# Designing a Minibinder for a Lotus Pectinesterase Inhibitor Domain

How can a small protein grip a surface crowded with carboxylates? Aspartate and glutamate are well hydrated, and a partner that covers them must make up for the water it displaces. This is the problem posed by a largely helical site on a pectinesterase inhibitor domain-containing protein from *Nelumbo nucifera*, where acidic residues lie alongside a few aromatic rings and prolines.

The target, which may be one domain of the full protein: MVMAICLTLVPDQAWAVSNLLSVDHPGGGGIPDLIKETCQHAVYTDLCIQTMELEPDSAKSDIKSLASIALKIAASNGTYISDYIRRLIQTTADPYLQQCLTDCSENYIDAIDQLEDSISALESRGYSDINHWVTGAMNEIESCEEGFKEVPGHTSLLSDKNALFTKLCSNALAIANYLAGRRE

The starting binder, 92 residues long: DEGLSPEEKQARRREKRRKRRQFRIRKMMLELGLADVLATGDDPELAAKYRAELEELDEDADYDLAAILAALKAANPDFPAEHLAYFEKVVR

A model of the two together, with the target as the first chain:
């Protein structure tokens, strides 16, 4: 509960608000029960539920489809952040900050590629591969955050965005692990 | 990439990124050095050396940045201390 409130109030609200507020509330059971059951296994439960509400009910037929949605939303968020970083690089004069932002841009490109590989692996039941790639994506963003610590007097410009991306990845990984345990 | 495990693919991506980062840091050393020489004094020989080294940069090279930084300090003792402090941190 507290984590979800912080995410909706602190992270880049333009991306989240545009995507999250356009979700219709489906009437009836079945799909809400599937989402609640699945998201109870996610580390960030309220974020998981909000993420699933971004997609129409026709796309949410089983746990595998929810795992795919979670990975795709993480990749979409990463793409948004990558574009945001490129715009910051164009307007930033500080060479130390330019170097850190360029490193972060490459981290996000590699993280997105790994999430896309994870989505492909989901179709082939390569659950071990999903773990490697999603963990790799999260490590890329940790490297981005760590890079700002080496710039004197700078705090990370991307901490809230990095945190949201990492939470989306963590939820996607948890759902994929839950799916693997059910042997669907 | 075919036939590589996810771990092997990740290692290849990290190695390519490491080389690109070394290239960017070396380029930054040269650009900041050139900007300093042009701003603080007219040393056309040193400026020409920096310009030639910028043109010779190779994204696929494996740069020993610590050795390069040591050589930079010896060759340009007036290199700005603020820049040196940063490079000391990032080349380790």
């Amino acid at each position: 509960m507290v984590m979800a409130i912080c995410l909706t109030l602190v992270p880049d609200q333009a991306w989240a608000v545009s995507n999250l507020l356009s979700v219709d509330h489906p009437g009836g059971g079945g799909i809400p029960d599937l989402i609640k059951e699945t998201c109870q296994h996610a580390v960030y439960t309220d974020l998981c539920i909000q993420t699933m509400e971004l997609e129409p009910d026709s796309a949410k037929s089983d746990i595998k489809s929810l795992a795919s949605i979670a990975l795709k939303i993480a990749a979409s968020n990463g793409t948004y952040i990558s574009d945001y970083i490129r715009r910051l690089i164009q307007t930033t004069a500080d060479p130390y900050l330019q170097q850190c932002l360029t490193d972060c841009s490459e981290n996000y490109i590699d993280a997105i590629d790994q999430l896309e590989d994870s989505i492909s692996a989901l179709e082939s039941r390569g659950y071990s591969d999903i773990n490697h790639w999603v963990t790799g994506a999260m490590n890329e963003i940790e490297s981005c955050e760590e890079g700002f610590k080496e710039v004197p007097g700078h705090t990370s410009l991307l901490s809230d965005k990095n945190a949201l991306f990492t939470k989306l990845c963590s939820n996607a990984l948890a759902i994929a692990n839950y799916l693997a345990g059910r042997r669907e | 990439d075919e036939g590589l495990s996810p771990e092997e693919k990740q290692a290849r991506r990290r190695e390519k990124r490491r080389k690109r980062r070394q290239f960017r840091i070396r380029k930054m050393m040269l650009e900041l050095g050139l900007a300093d020489v042009l701003a603080t004094g007219d040393d056309p020989e040193l400026a020409a050396k920096y310009r030639a080294e910028l043109e010779e940069l190779d994204e696929d090279a494996d740069y020993d940045l610590a050795a390069i930084l040591a050589a930079l300090k010896a060759a340009n003792p007036d290199f700005p201390a603020e820049h040196l402090a940063y490079f000391e941190k990032v080349v380790r």

The binder meets the target with helices 1 and 4. Each step makes one change to the baseline, the best design so far. All structures and effects described here come from a structural model and, however plausible, have not been verified by experiment.

## Step 1. p.Arg24Val

Binder Arg24, in helix 1, lies against target Thr102 and forms salt bridges with Asp103 and Glu106. With valine here, predicted binding is greatly reduced, and the model cannot place the binder reliably. A short, neutral side chain probably cannot replace arginine's reach and charge.

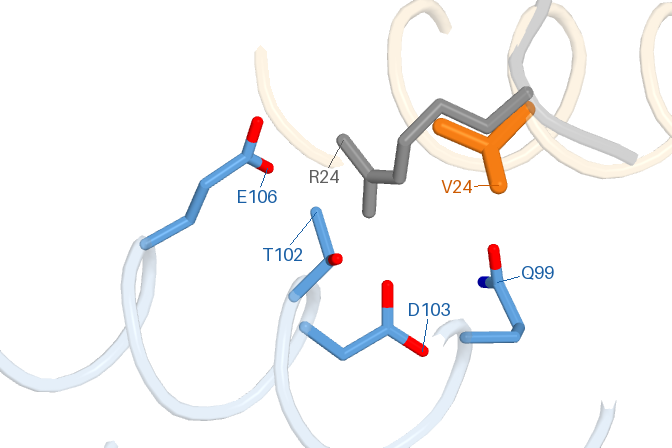
The p.Arg24Val variant is overlaid on the earlier pose near target Gln99, Thr102, Asp103 and Glu106, with the old side chain gray, the new one orange and target residues blue. Here and below, any dashes link polar atoms that lie close in one sampled model; the description keeps to bonds found in a majority of the models.

## Step 2. p.Glu55Ala

Glu55, in binder helix 2, has no lasting contact with the target. The change is computed to be favorable and becomes part of the baseline. Alanine makes no contact either, so the benefit is presumably indirect: it suits a helix and removes a negative charge from a binder approaching an acidic surface.

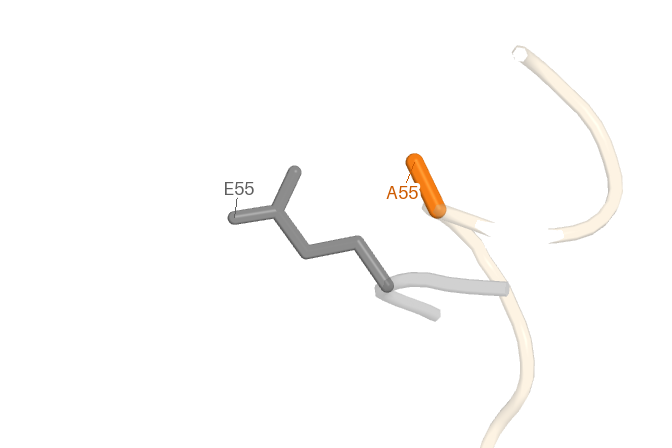
The site of p.Glu55Ala is shown, with no target residue near enough to draw.

## Step 3. p.Leu32Phe

Binder Leu32, in helix 1, only grazes target Pro95 and Tyr96. The phenylalanine variant is predicted to bind more tightly and is carried forward. Phe32 rests against both residues, and binder Met28 gains contact with target Gln99, although binder Gln10 loses its packing against Trp133. A broad aromatic face probably covers the proline and tyrosine rings better than leucine does.

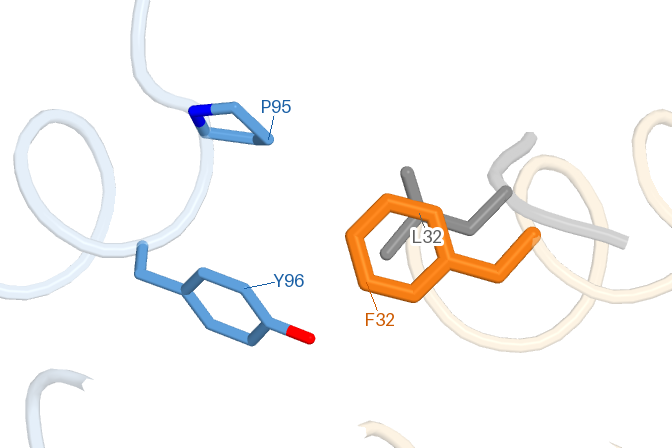
The change p.Leu32Phe is shown beside target Pro95 and Tyr96.

## Step 4. p.Leu84Ala

Leu84 belongs to binder helix 4 but does not consistently touch the target. The alanine variant is expected to be a much weaker binder, so leucine stays. Ala84 also makes no contact, and binder Met28 loses its packing against target Gln99. Leucine may support the binder's own fold, helping to position the residues that do bind.

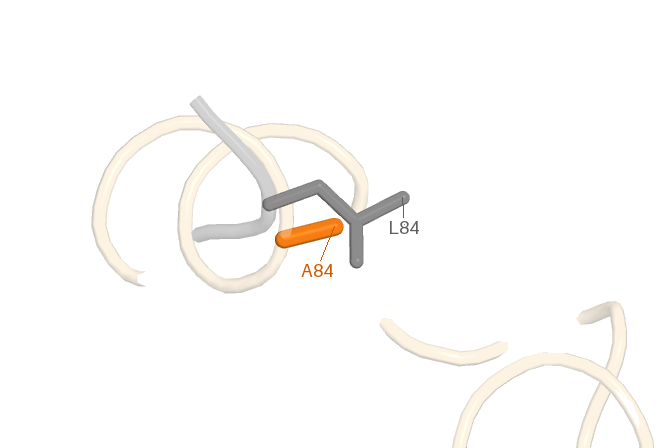
The site of p.Leu84Ala is shown, with no target residue in range.

## Step 5. p.Val90Leu

Val90, near the end of binder helix 4, sits against target Glu150. Leucine is expected to reduce affinity sharply, and no dependable bound arrangement emerges. The extra length or different branching may fit poorly, but the contacts do not establish a cause.

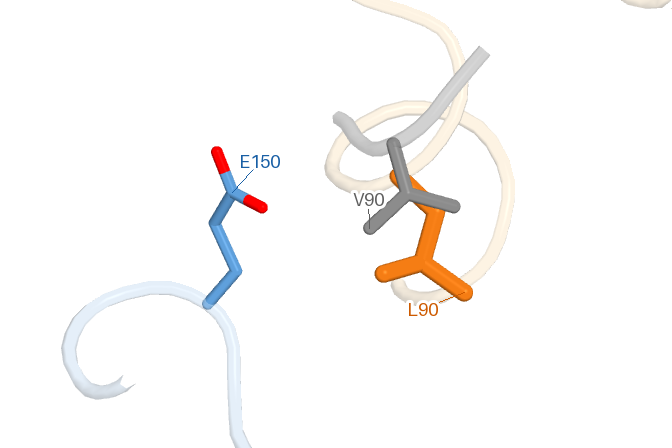
The p.Val90Leu variant is overlaid on the earlier pose beside target Glu150.

## Step 6. p.His83Val

Binder His83, in helix 4, hydrogen-bonds to target Tyr96. The change is computed to be strongly unfavorable, leaving the binder's position uncertain. Valine has neither a ring nor a side-chain hydrogen-bonding group, and either loss could matter beside the tyrosine.

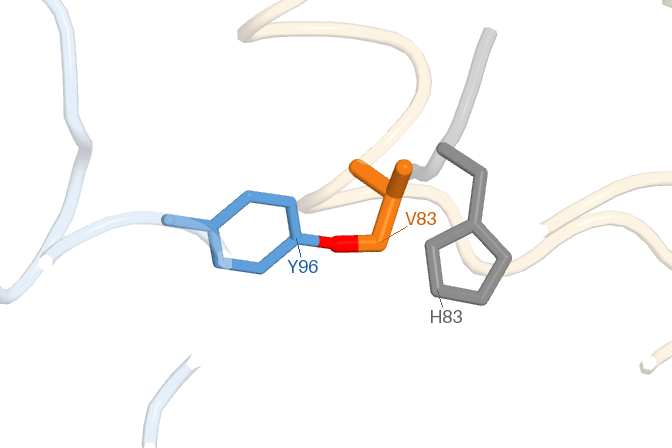
The change p.His83Val is shown next to target Tyr96.

## Step 7. p.Arg24Asn

In the current baseline, binder Arg24 hydrogen-bonds to target Gln99 in addition to contacting Thr102, Asp103 and Glu106. The asparagine variant is predicted to bind far more weakly. As with valine, the model finds no trustworthy complex. Polarity alone appears insufficient; the position probably needs length, positive charge or both.

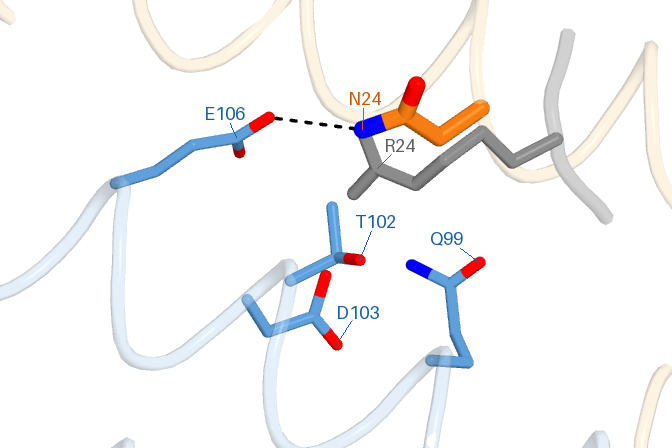
The change p.Arg24Asn is shown among target Gln99, Thr102, Asp103 and Glu106.

## Step 8. p.Lys16Arg

Lys16 lies in binder helix 1 without a persistent target partner. Predicted binding is reduced with arginine, and lysine is retained. Arg16 finds no partner either and carries the same charge, so the contacts leave this result unexplained.

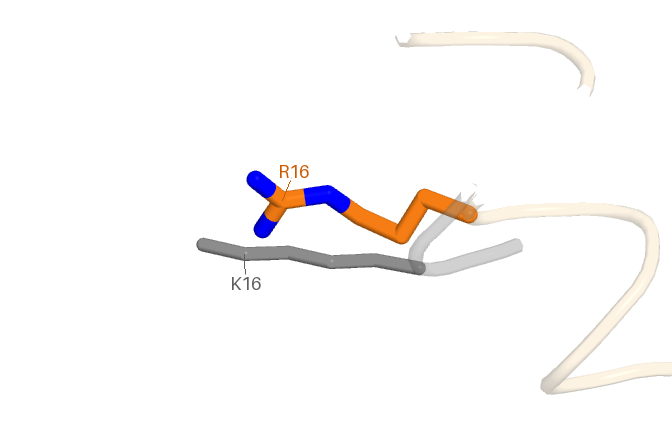
The site of p.Lys16Arg is shown, with no target residue close enough to appear.

## Step 9. p.Tyr86Lys

Binder Tyr86, in helix 4, packs against target Tyr96 and Glu150. Substituting lysine is expected to reduce affinity greatly, and the binding geometry becomes unreliable. Although lysine could in principle pair with Glu150, its flexible chain is probably a poor substitute for a flat ring.

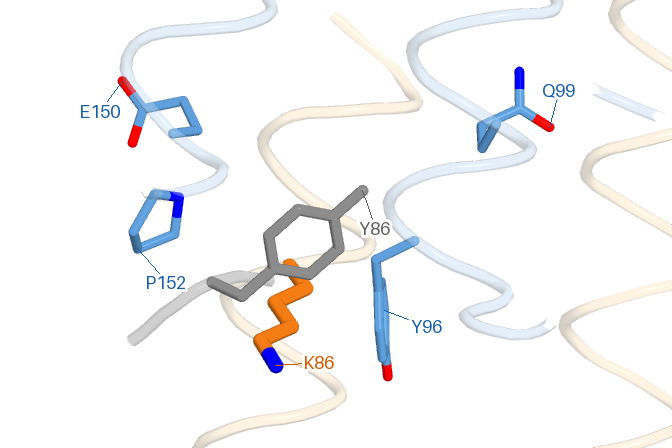
The change p.Tyr86Lys is shown with target Tyr96, Gln99, Glu150 and Pro152.

## Step 10. p.Arg13Glu

Binder Arg13, in helix 1, brushes target Ile109, Asp110 and Asp113 in this baseline. Reversing its charge is computed to be highly unfavorable. The binder adopts a different pose, with Glu13 against target Pro152. Repulsion from the aspartates is a likely cause, suggesting that charge can matter even where direct contact is light.

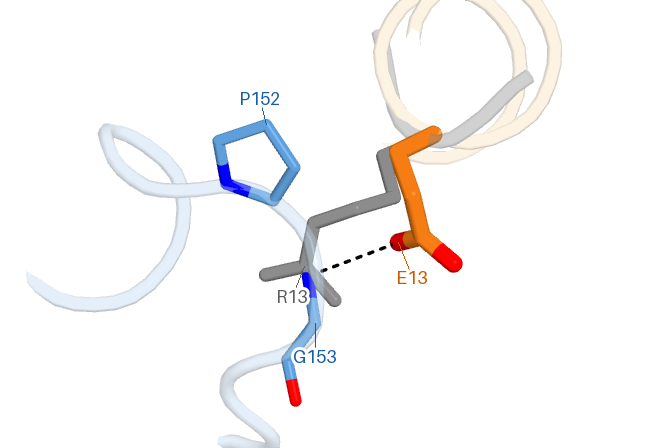
The change p.Arg13Glu is shown near target Pro152 and Gly153, with the old binder overlaid on the new pose.

## Step 11. p.Arg17Pro

Binder Arg17, in helix 1, lies along target Glu106 and forms salt bridges with Asp110 and Glu140. With proline, a much weaker binder is expected. Pro17 scarcely reaches Glu106, and binder Met28 loses contact with Pro95. New contacts, from binder Pro6 to target Asp129 and His132 and from binder Arg13 to Asp117, do not compensate. Proline removes the long side chain and, lacking a backbone NH, may also distort the helix.

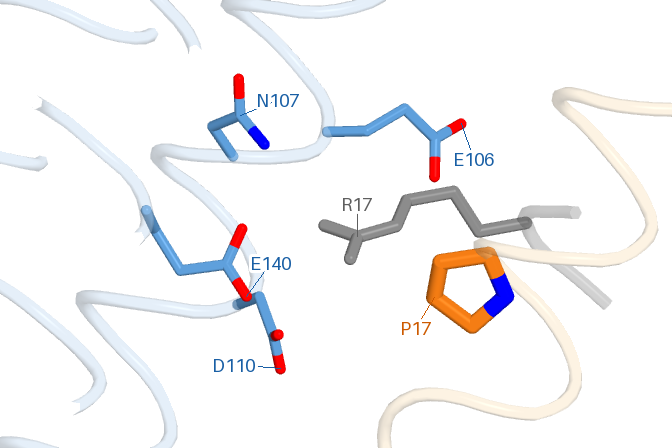
The change p.Arg17Pro is shown with target Glu106, Asn107, Asp110 and Glu140.

## Step 12. p.Phe32Met

Binder Phe32 covers target Pro95 and Tyr96. The methionine variant is predicted to bind more weakly, so phenylalanine remains. Met32 touches the same residues, and binder Gln10 regains its packing against target Trp133. Taken with the leucine result, this suggests that a rigid ring fits the patch better than a nonaromatic hydrophobic chain.

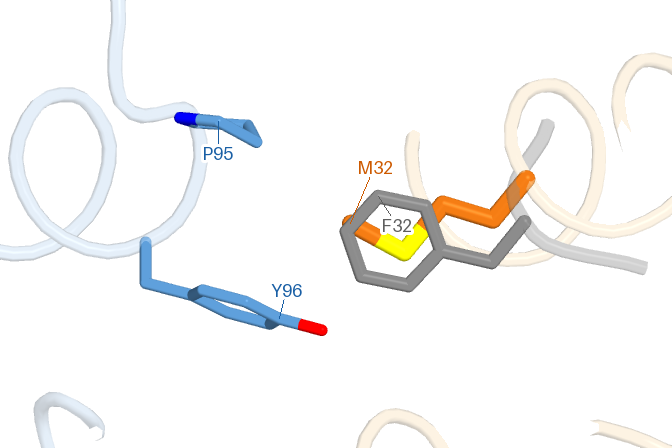
The change p.Phe32Met is shown against target Pro95 and Tyr96.

## Step 13. p.Ala35Glu

Ala35, in binder helix 1, makes no sustained contact with the target. Glutamate is expected to enhance affinity, and this variant becomes the baseline. Glu35 has no steady target partner either, so its contacts do not explain the gain. The result does caution against reading step 2 as a general rule to remove negative charge.

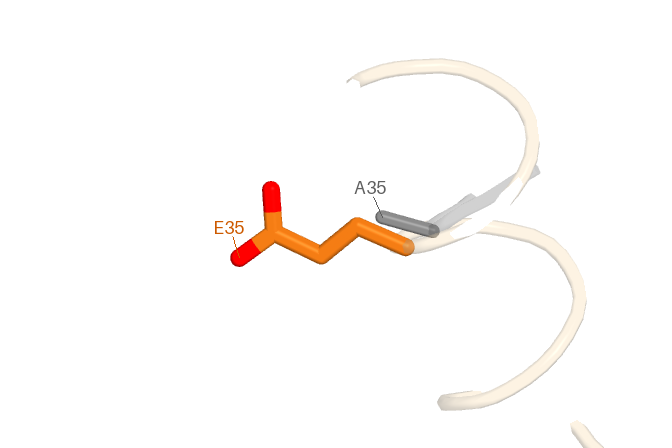
The site of p.Ala35Glu is shown, with no target residue nearby to draw.

## Step 14. p.Arg17Gly

Binder Arg17 still engages target Glu106, Asp110 and Glu140. With glycine, predicted binding is greatly reduced. Position 17 loses all steady contact, and the start of the helix rearranges: binder Glu7 leaves target Trp133, while binder Arg13 trades packing on Asp113 for a salt bridge with Asp117. Glycine probably costs both contact surface and helix stability.

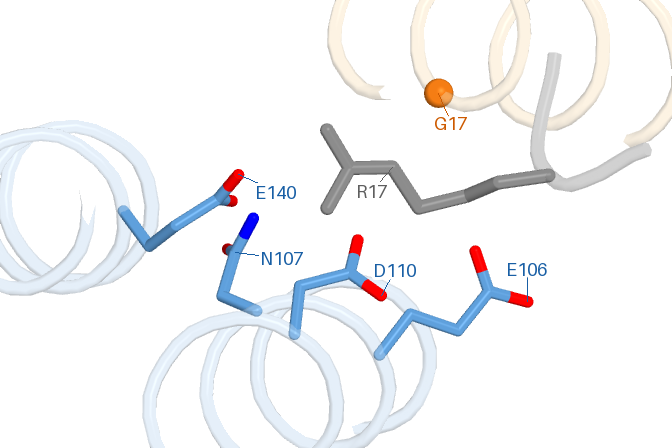
The change p.Arg17Gly is shown near target Glu106, Asn107, Asp110 and Glu140.

## Step 15. p.Arg17Tyr

Tyrosine now replaces the same binder arginine, with its packing on target Glu106 and salt bridges to Asp110 and Glu140. Predicted binding is essentially unchanged, and the baseline keeps arginine. Tyr17 preserves the Glu106 packing. Binder Arg14 picks up a salt bridge with Asp110, while binder Arg20 loses its bridge to Glu106. Read alongside proline and glycine, this suggests that a large, helix-compatible side chain matters more than charge here, perhaps because a neighboring arginine can step in.

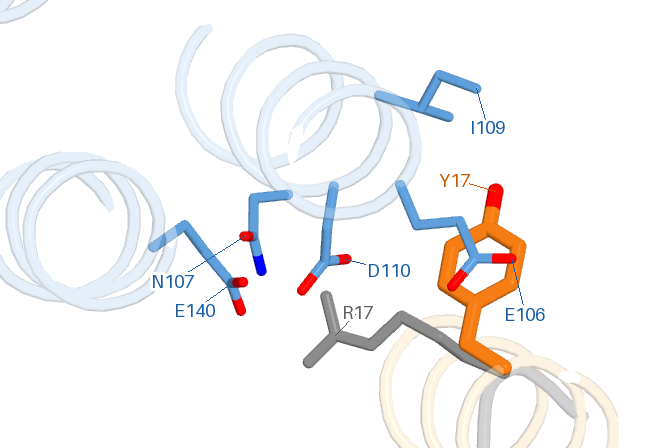
The change p.Arg17Tyr is shown with target Glu106, Asn107, Ile109, Asp110 and Glu140.

## Step 16. p.Met28Gln

Binder Met28, in helix 1, nestles against target Tyr96 and Gln99. Glutamine is computed to be markedly unfavorable. Gln28 hydrogen-bonds to the backbone of target Pro95 instead of making that packing. Farther away, binder Gln10 engages target His132, binder Arg13 switches from Asp113 to Asp117, and binder Glu7 leaves Trp133. The new hydrogen bonds apparently cannot repay the loss of methionine's nonpolar surface.

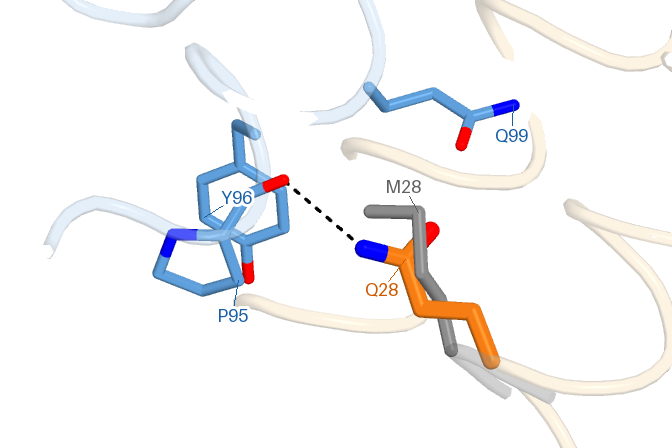
The change p.Met28Gln is shown beside target Pro95, Tyr96 and Gln99.

## Step 17. p.Tyr86Arg

Binder Tyr86 continues to rest on target Tyr96 and Glu150. The arginine variant is predicted to bind much more weakly and, like the lysine variant, has no well-defined placement. Even a planar guanidinium group seems unable to stand in for the aromatic ring.

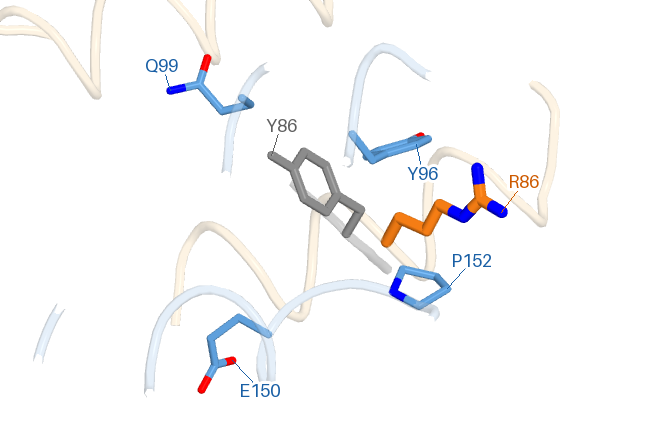
The change p.Tyr86Arg is shown with target Tyr96, Gln99, Glu150 and Pro152.

## What this target wants from a binder

The best design carries p.Leu32Phe/p.Ala35Glu/p.Glu55Ala. Its interface is modelled with confidence, and its predicted binding is greatly improved over the start, although only Phe32 among the changed residues touches the target.

The final sequence: DEGLSPEEKQARRREKRRKRRQFRIRKMMLEFGLEDVLATGDDPELAAKYRAELAELDEDADYDLAAILAALKAANPDFPAEHLAYFEKVVR

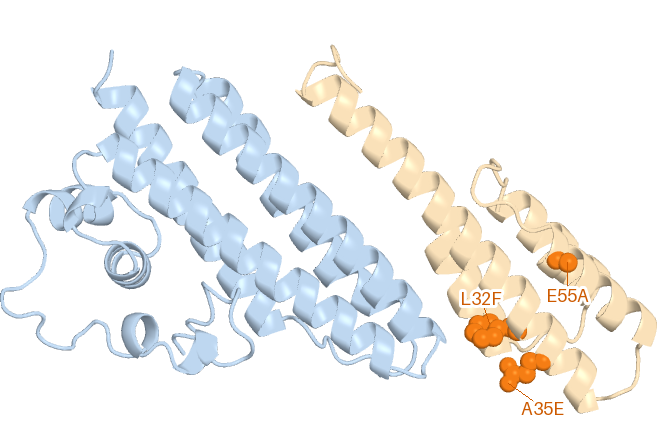
The final complex is shown with the target pale blue, the binder pale orange and the side chains that differ from the start as orange spheres.

Along the acidic stretch, the predictions favor a helix lined with arginines. Binder Arg24 pairs with target Asp103 and Glu106, and Arg13 with Asp110 and Asp113. Position 17 accepts arginine or tyrosine. Binder Arg14, Arg20 and Arg21 also form salt bridges, and Pro6, Glu7 and Gln10 meet target Trp133, but none of these was varied.

Around target Pro95 and Tyr96, the predictions favor nonpolar packing and rings: methionine at binder position 28, phenylalanine at 32, hydrogen-bonding histidine at 83 and tyrosine at 86. They also favor compact Val90 against target Glu150 and, away from direct contact, Lys16, Glu35, Ala55 and Leu84.

They argue against an acidic residue at binder position 13, proline or glycine at 17, short neutral side chains at 24, a polar amide at 28 and a basic residue in place of the ring at 86.